# Designing a minibinder for a bacterial ASCH domain

How can a small protein hold a surface where charged and greasy groups lie side by side? The site on this target, a bacterial ASCH domain-containing protein, mixes acidic and basic side chains with aromatic rings and exposed backbone. Covering the nonpolar parts is favorable, but any polar group that loses its water needs a new partner.

Every structure here is a prediction, and every judgment about binding is drawn from those predictions, with nothing measured.

Target sequence: MPVPEHIAPFWREFIATRTEDPTPRFLEAFFFDDNEPSANELAQLVLAGRKRATAGLLWSFQKAGALVPEPGNLSVVTNFARQPQCVIETTRVDIGPFEEVTAEFASVEGEGDGSLEYWRRAHTAYFGRECQRIGRTPDPRMPVVCERFEVIFRPAPGSDA

Starting binder, 79 residues: MRHPQPYIPREELESMSPEELFEVLEEAVEEFGFDDGSVTLRVIDPENPNFGLELEAFYDPEEDDFTVRVIYSTPREDQ

The binder meets the target with its N-terminal segment, helix 2, the loop after that helix and several strands. Each step changes one or two binder residues and is compared with the reference, the best design up to that point.

## Helix 2, the strands and the flanking loops

What comes of E to L at position 30, in helix 2?

The change is expected to help greatly, and it is carried forward as the new reference. Binder E30 only grazes target R133, whereas L30 hydrogen-bonds to it through its backbone. Farther away, binder M1 gains contact with target A55 and F127. Since a leucine side chain cannot hydrogen-bond, the benefit may come from how the binder settles as a whole.

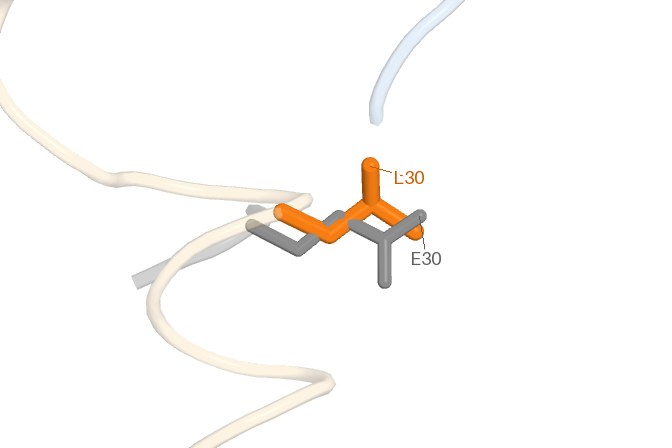
E to L at position 30, with the old side chain gray and the new one orange; target residues, blue in close-ups, are too distant to appear here. Here and below, any dashes link polar atoms that lie close in one sampled model; the text goes by what most predictions agree on, which may be fewer bonds.

How does T to I at position 40, in strand 2, compare?

It is expected to make little difference and is not kept. Binder T40 hydrogen-bonds to target R82, while isoleucine, also branched but lacking a hydroxyl, simply rests against it. One kind of contact seems to compensate for the other.

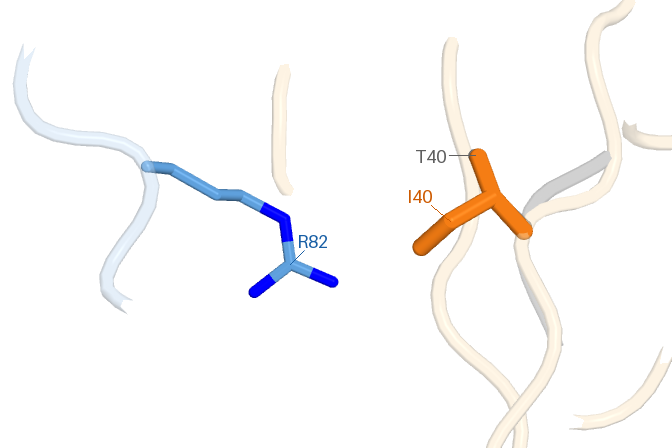
T to I at position 40, with target R82.

What about M to R at position 1, with V to Q at position 29 in helix 2?

This pair is expected to hurt badly. In the reference, binder M1 lies against target A55, H123, Y126 and F127, its backbone bonded to target D33 and T54, while the backbone of binder V29 bonds to target R133. The variant cannot be placed reliably. A charged side chain may suit methionine's largely aromatic surroundings poorly, but either change could be responsible.

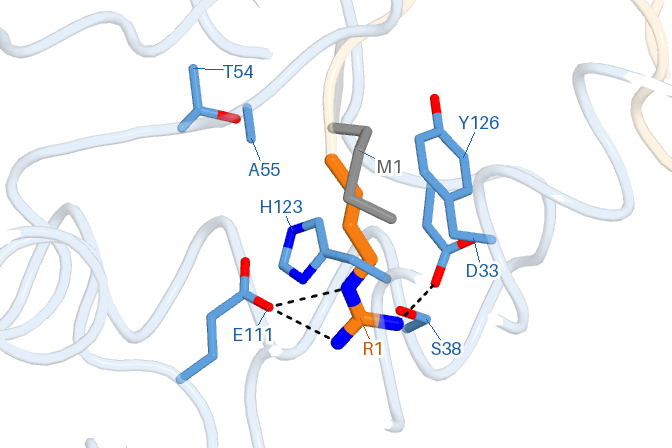
M to R at position 1, with target residues including D33, T54, H123 and Y126.

What follows from Y to F at position 7 in strand 1, with F to E at position 34 in the loop after helix 2?

Together they are expected to hurt severely. Binder Y7 normally pairs its backbone with target A64 and touches target G65 and A66, and binder F34 leans on target F31 and D34. No dependable arrangement emerges for the variant. Replacing a ring with a negative charge beside an aspartate looks the likelier cause, though this step cannot separate them.

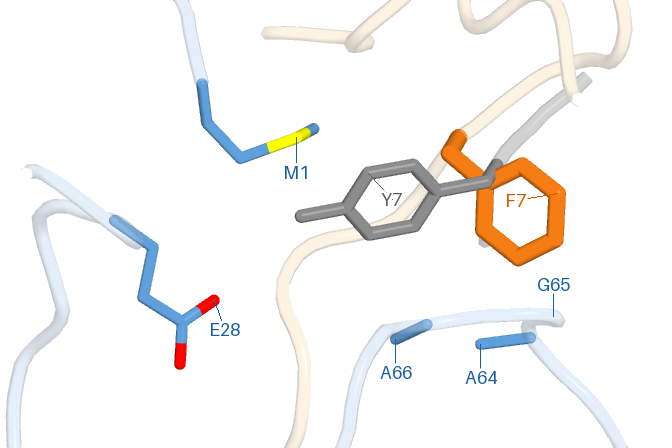
Y to F at position 7, with target residues including A64, G65 and A66.

What if the N-terminus takes M to Q at position 1 and R to Q at position 2?

The step is expected to hurt. Binder Q1 keeps backbone bonds to target D33 and T54 but loses target A55 and F127. Binder R2 forms salt bridges with target E28 and E147, whereas neutral Q2 offers those acids only a hydrogen bond to E147. Lost charge pairing and reduced nonpolar contact could both contribute.

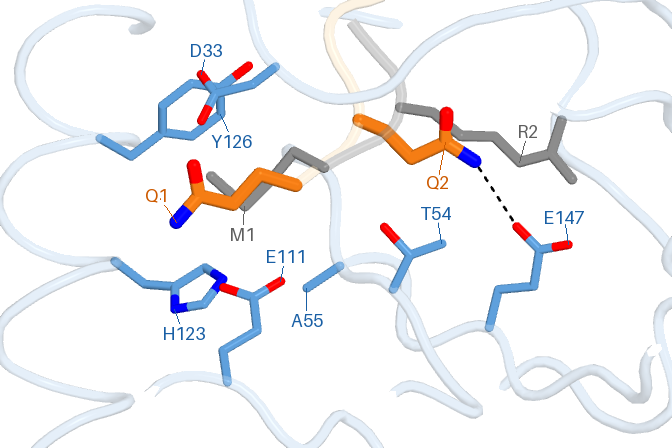
M to Q at position 1 and R to Q at position 2, with target residues including D33, Y126 and E147.

Where does E to N at position 56, in strand 3, leave the design?

The expected effect is negligible, so the reference stands. Binder E56 forms a salt bridge with target R82, which the shorter, uncharged asparagine hardly reaches. That bridge appears to add little, perhaps because water competes well for both charges.

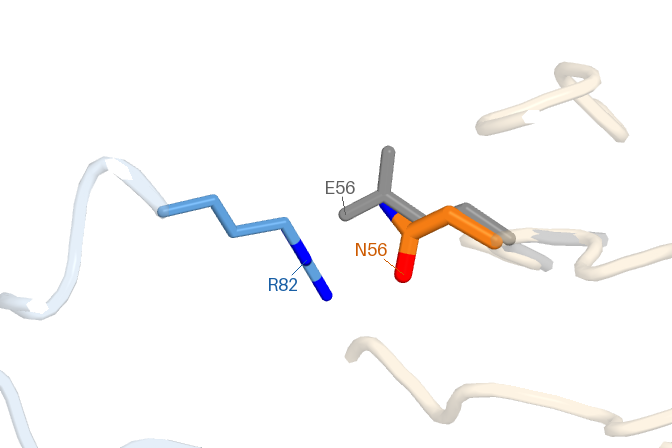
E to N at position 56, with target R82.

## The N-terminal segment and the region around helix 2

How do two loop changes fare, Q to K at position 5 and G to Y at position 33?

They are expected to hurt a great deal. Binder Q5 only brushes target A64 and A66, while the backbone of binder G33 bonds to target R133. The variant's placement is too uncertain to read contacts from. Glycine may allow a turn out of helix 2 that tyrosine resists, although the lysine cannot be cleared of blame.

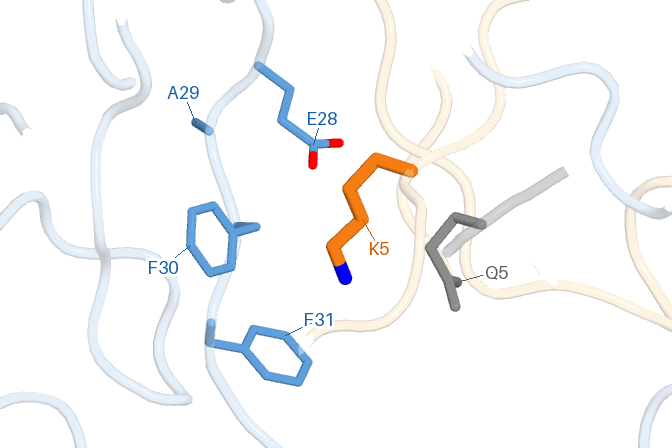
Q to K at position 5, with target E28, A29, F30 and F31.

What is the effect of R to W at position 2, with R to K at position 76 in the C-terminal tail?

This combination is expected to hurt. Binder W2 still touches target F61 and P69 and lies against target E147, but arginine's salt bridges and its hydrogen bond to target S75 are gone. Position 76 makes no lasting contact either way, which suggests that bulk at position 2 does not replace charge.

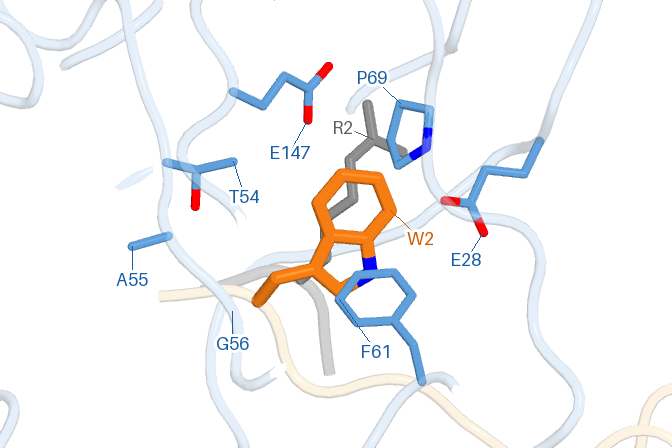
R to W at position 2, with target residues including E28, F61, P69 and E147.

And F to I at position 34, with E to N at position 77 in the tail?

Expect these changes to hurt heavily. Binder I34 meets target F80 instead of target F31 and D34, and the N-terminus shifts, with binder M1 losing target A55 and H123. Position 77 has no stable partner before or after. A flat ring probably fits position 34 better than a branched aliphatic group.

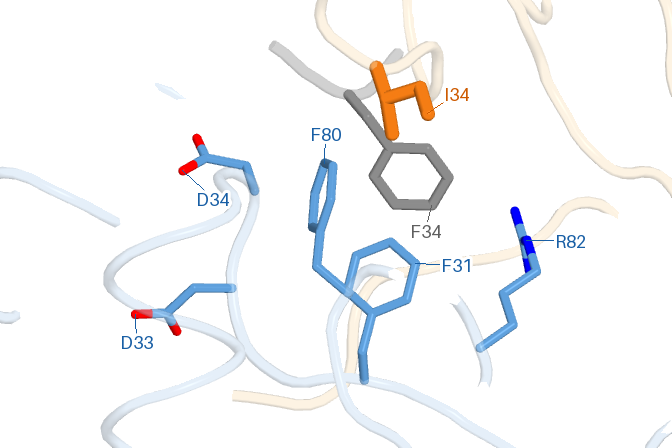
F to I at position 34, with target residues including F31, D34 and F80.

What happens with R to E at position 2 and E to M at position 27 in helix 2?

The pair is expected to hurt greatly. Binder E2 still contacts target F30 and F61, but it puts a negative charge near target E28 and E147, arginine's former partners. Position 27 gives up only a glancing contact with target K63. Repulsion at position 2 is the natural reading, though that change is not tested alone.

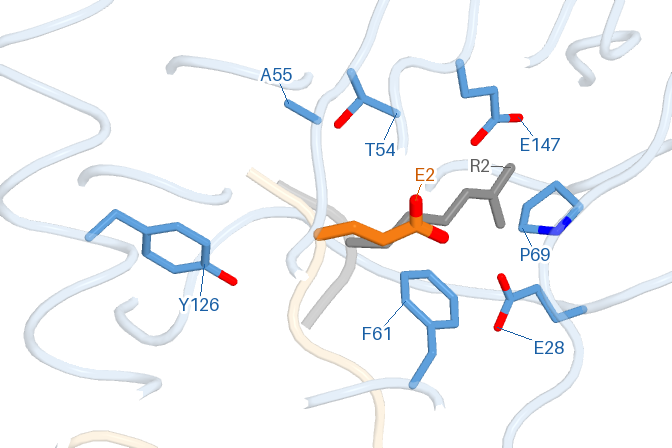
R to E at position 2, with target residues including E28, F61 and E147.

How does the design take V to F at position 29, with D to E at position 36 in the following loop?

These changes are expected to hurt substantially. The backbone bond from binder V29 to target R133 disappears, as does the contact of binder D36 with target F80, and neither replacement finds a consistent partner. The larger side chains may unseat this stretch, but their shares are unknown.

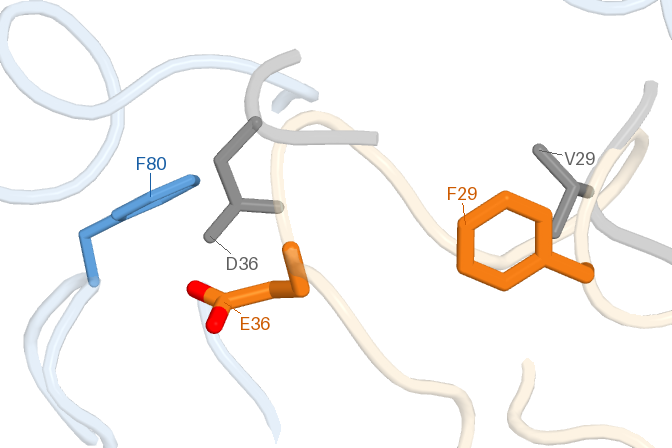
V to F at position 29 and D to E at position 36, with target F80.

What of Q to S at position 5, with E to Q at position 31 in helix 2?

The step is expected to hurt badly. Binder S5 gains hydrogen bonding to target E28. Binder Q31 stays against target K63 and I134, but lacks glutamate's salt bridge to K63 and its backbone bond to target R133. Those losses may outweigh the gain, or the new serine contact may itself pull the N-terminal segment out of place.

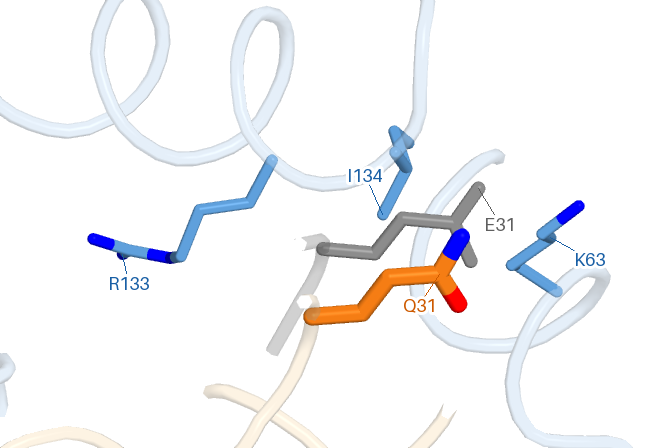
E to Q at position 31, with target K63, R133 and I134.

## The sheet and its connecting loops

What does N to W at loop position 50 do?

It is expected to hurt greatly. Binder N50 only skims target P2, and tryptophan establishes no regular contact. Elsewhere, binder T40 loses its hydrogen bond to target R82, and binder E31 leaves target I134. These modest differences do not explain so large an effect.

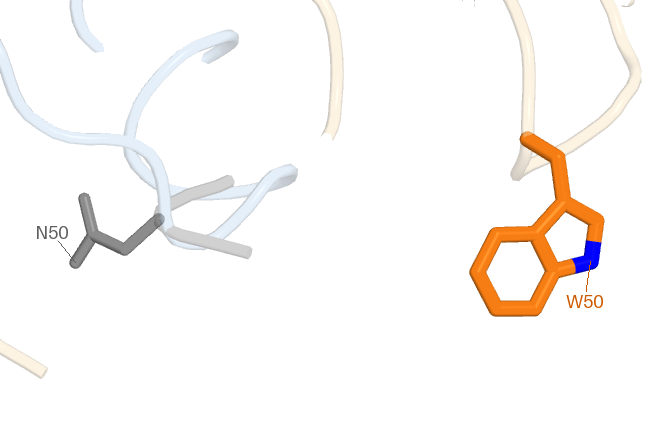
N to W at position 50, with the old binder laid onto the new pose and no target residue near enough to draw.

How about S to T at position 38 in strand 2, with Y to S at position 72 in strand 4?

This pair is expected to help, and both changes enter the reference. Binder Y72 rests on target P2 and P4; serine keeps the P4 contact and hydrogen-bonds to the backbone of target E5. Binder T74 now reaches target P2, and binder I71 meets target R82. The smaller residue may let strand 4 fit more closely. Position 38 has no persistent contact in either form, but could contribute through threonine's preference for strands.

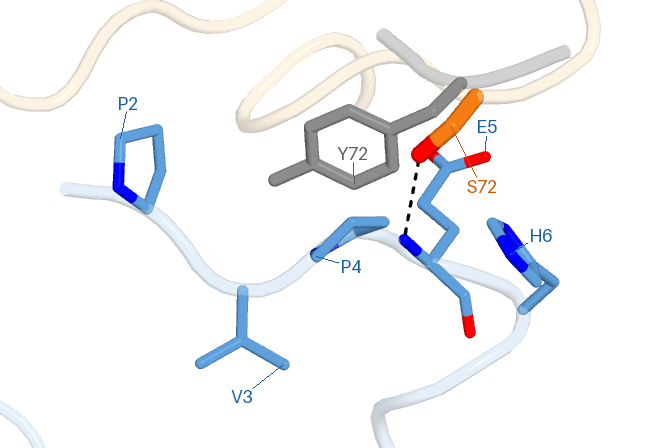
Y to S at position 72, with target P2, V3, P4, E5 and H6.

## Nonpolar side chains in and around the interface

What results from P to I at position 4, in the N-terminal loop?

On its own, this change is expected to hurt severely. Both residues touch target S60 and F61, but their neighbors rearrange: binder M1 loses target A55 and H123, and binder R2 loses target F61. Proline's constrained backbone probably helps aim those residues.

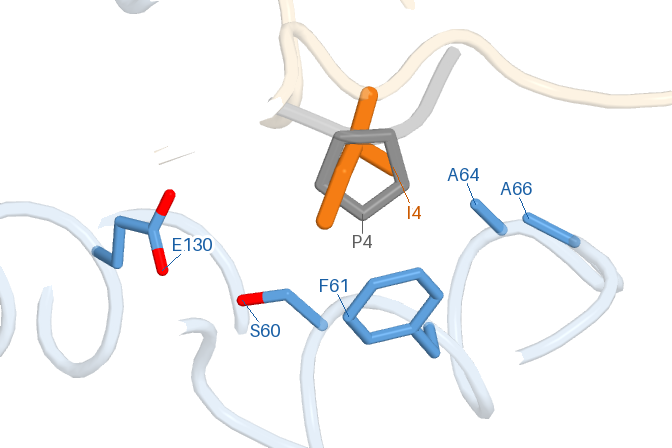
P to I at position 4, with target residues including S60, F61 and A64.

Does V to Y at position 24, in helix 2, alter the outlook?

It is expected neither to help nor to hurt appreciably, and valine stays. Neither side chain engages the target consistently, which probably explains why the extra bulk is tolerated.

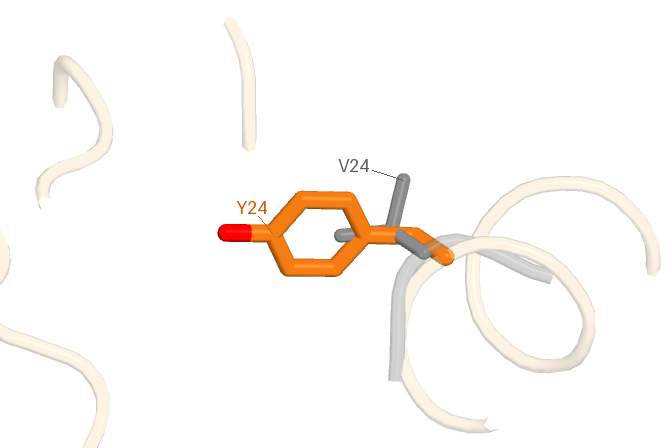
V to Y at position 24, with no target residue close enough to show.

What comes of F to Y at position 32 in helix 2, with R to V at position 42 in strand 2?

Together they are expected to hurt a great deal. Binder F32 nestles among target S60, K63, A64 and I134, of which tyrosine retains only A64. Binder R42 has a salt bridge to target E28 and a hydrogen bond to the backbone of target A29, and valine supplies neither. Either loss could account for the result.

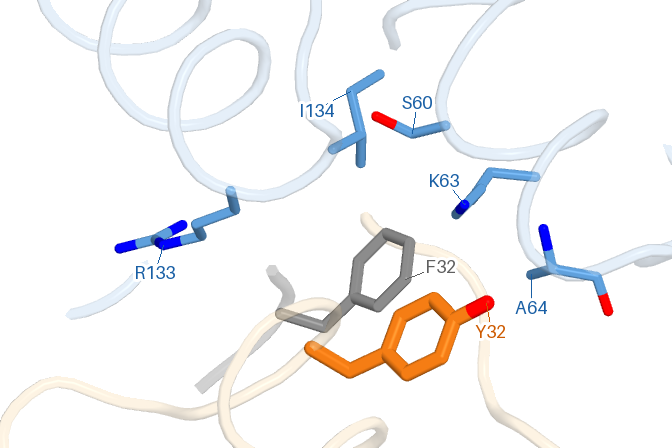
F to Y at position 32, with target S60, K63, A64, R133 and I134.

And F to D at position 32 alone?

The change is expected to hurt greatly. With the ring removed from between target A64 and I134, the binder has no trustworthy modelled position. Although target K63 and R133 offer positive charges nearby, this spot seems to need nonpolar bulk that a small acid cannot give.

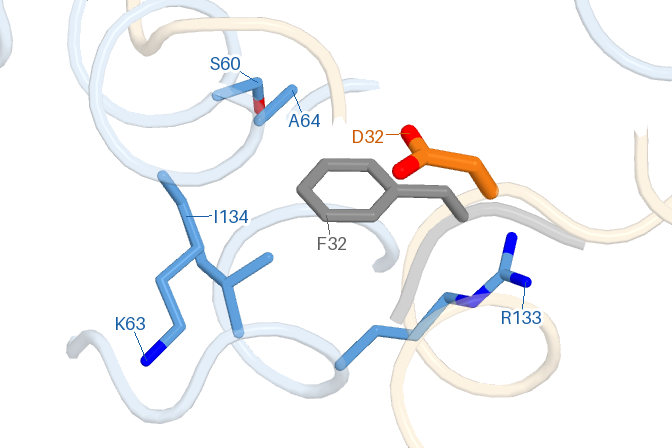
F to D at position 32, with the variant laid onto the earlier design's pose beside target S60, K63, A64, R133 and I134.

How does F to Y at position 34 fare?

It is expected to be roughly neutral and is not adopted. Tyrosine lies against target F31 and D34 just as phenylalanine does. Set beside the steps containing glutamate and isoleucine here, this suggests that the ring matters and that there is room for a hydroxyl.

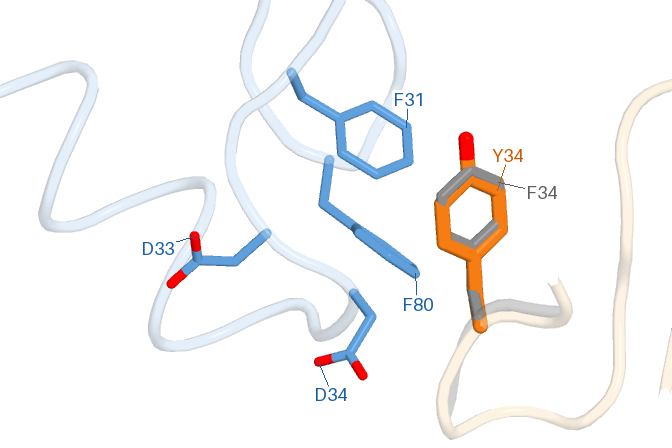
F to Y at position 34, with target F31, D33, D34 and F80.

## The whole interface

The best design combines E to L at position 30, S to T at position 38 and Y to S at position 72. Relative to the start, these changes are expected to help greatly, and the interface is predicted with confidence.

Final sequence: MRHPQPYIPREELESMSPEELFEVLEEAVLEFGFDDGTVTLRVIDPENPNFGLELEAFYDPEEDDFTVRVISSTPREDQ

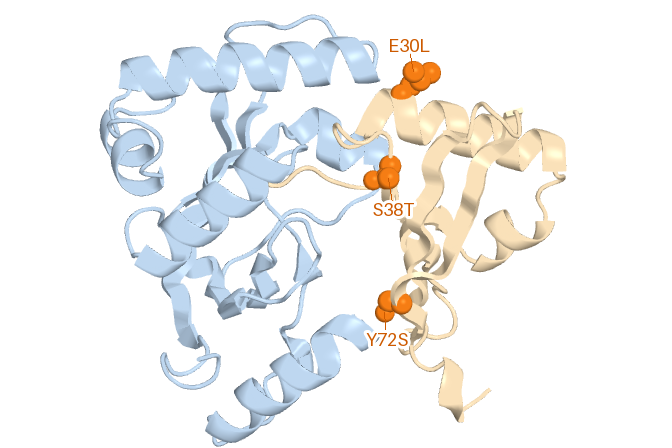
The final complex, with the target pale blue, the binder pale orange and side chains that differ from the start as orange spheres.

What does this target want from a binder?

The predictions favor an N-terminal segment with methionine at position 1 against target H123, Y126 and F127, arginine at position 2 paired with target E28 and E147, and proline at position 4, apparently to hold the shape. Of these, only proline is tested alone.

Around helix 2, they favor leucine over glutamate at position 30, backbone hydrogen bonds to target R133, an acid at position 31 facing target K63, phenylalanine at position 32 and an aromatic ring at position 34. On the sheet, they favor arginine at position 42 near target E28 and a small hydrogen-bonding residue at position 72. The evidence for positions 31, 42 and 72 comes from paired changes. Positions 40 and 56, facing target R82, tolerate the replacements tried.

The predictions argue against acids at binder positions 2, 32 and 34, and, less directly, against extra bulk at positions 29 and 33. They also disfavor tryptophan at position 50, so a residue with little target contact is not necessarily free to change.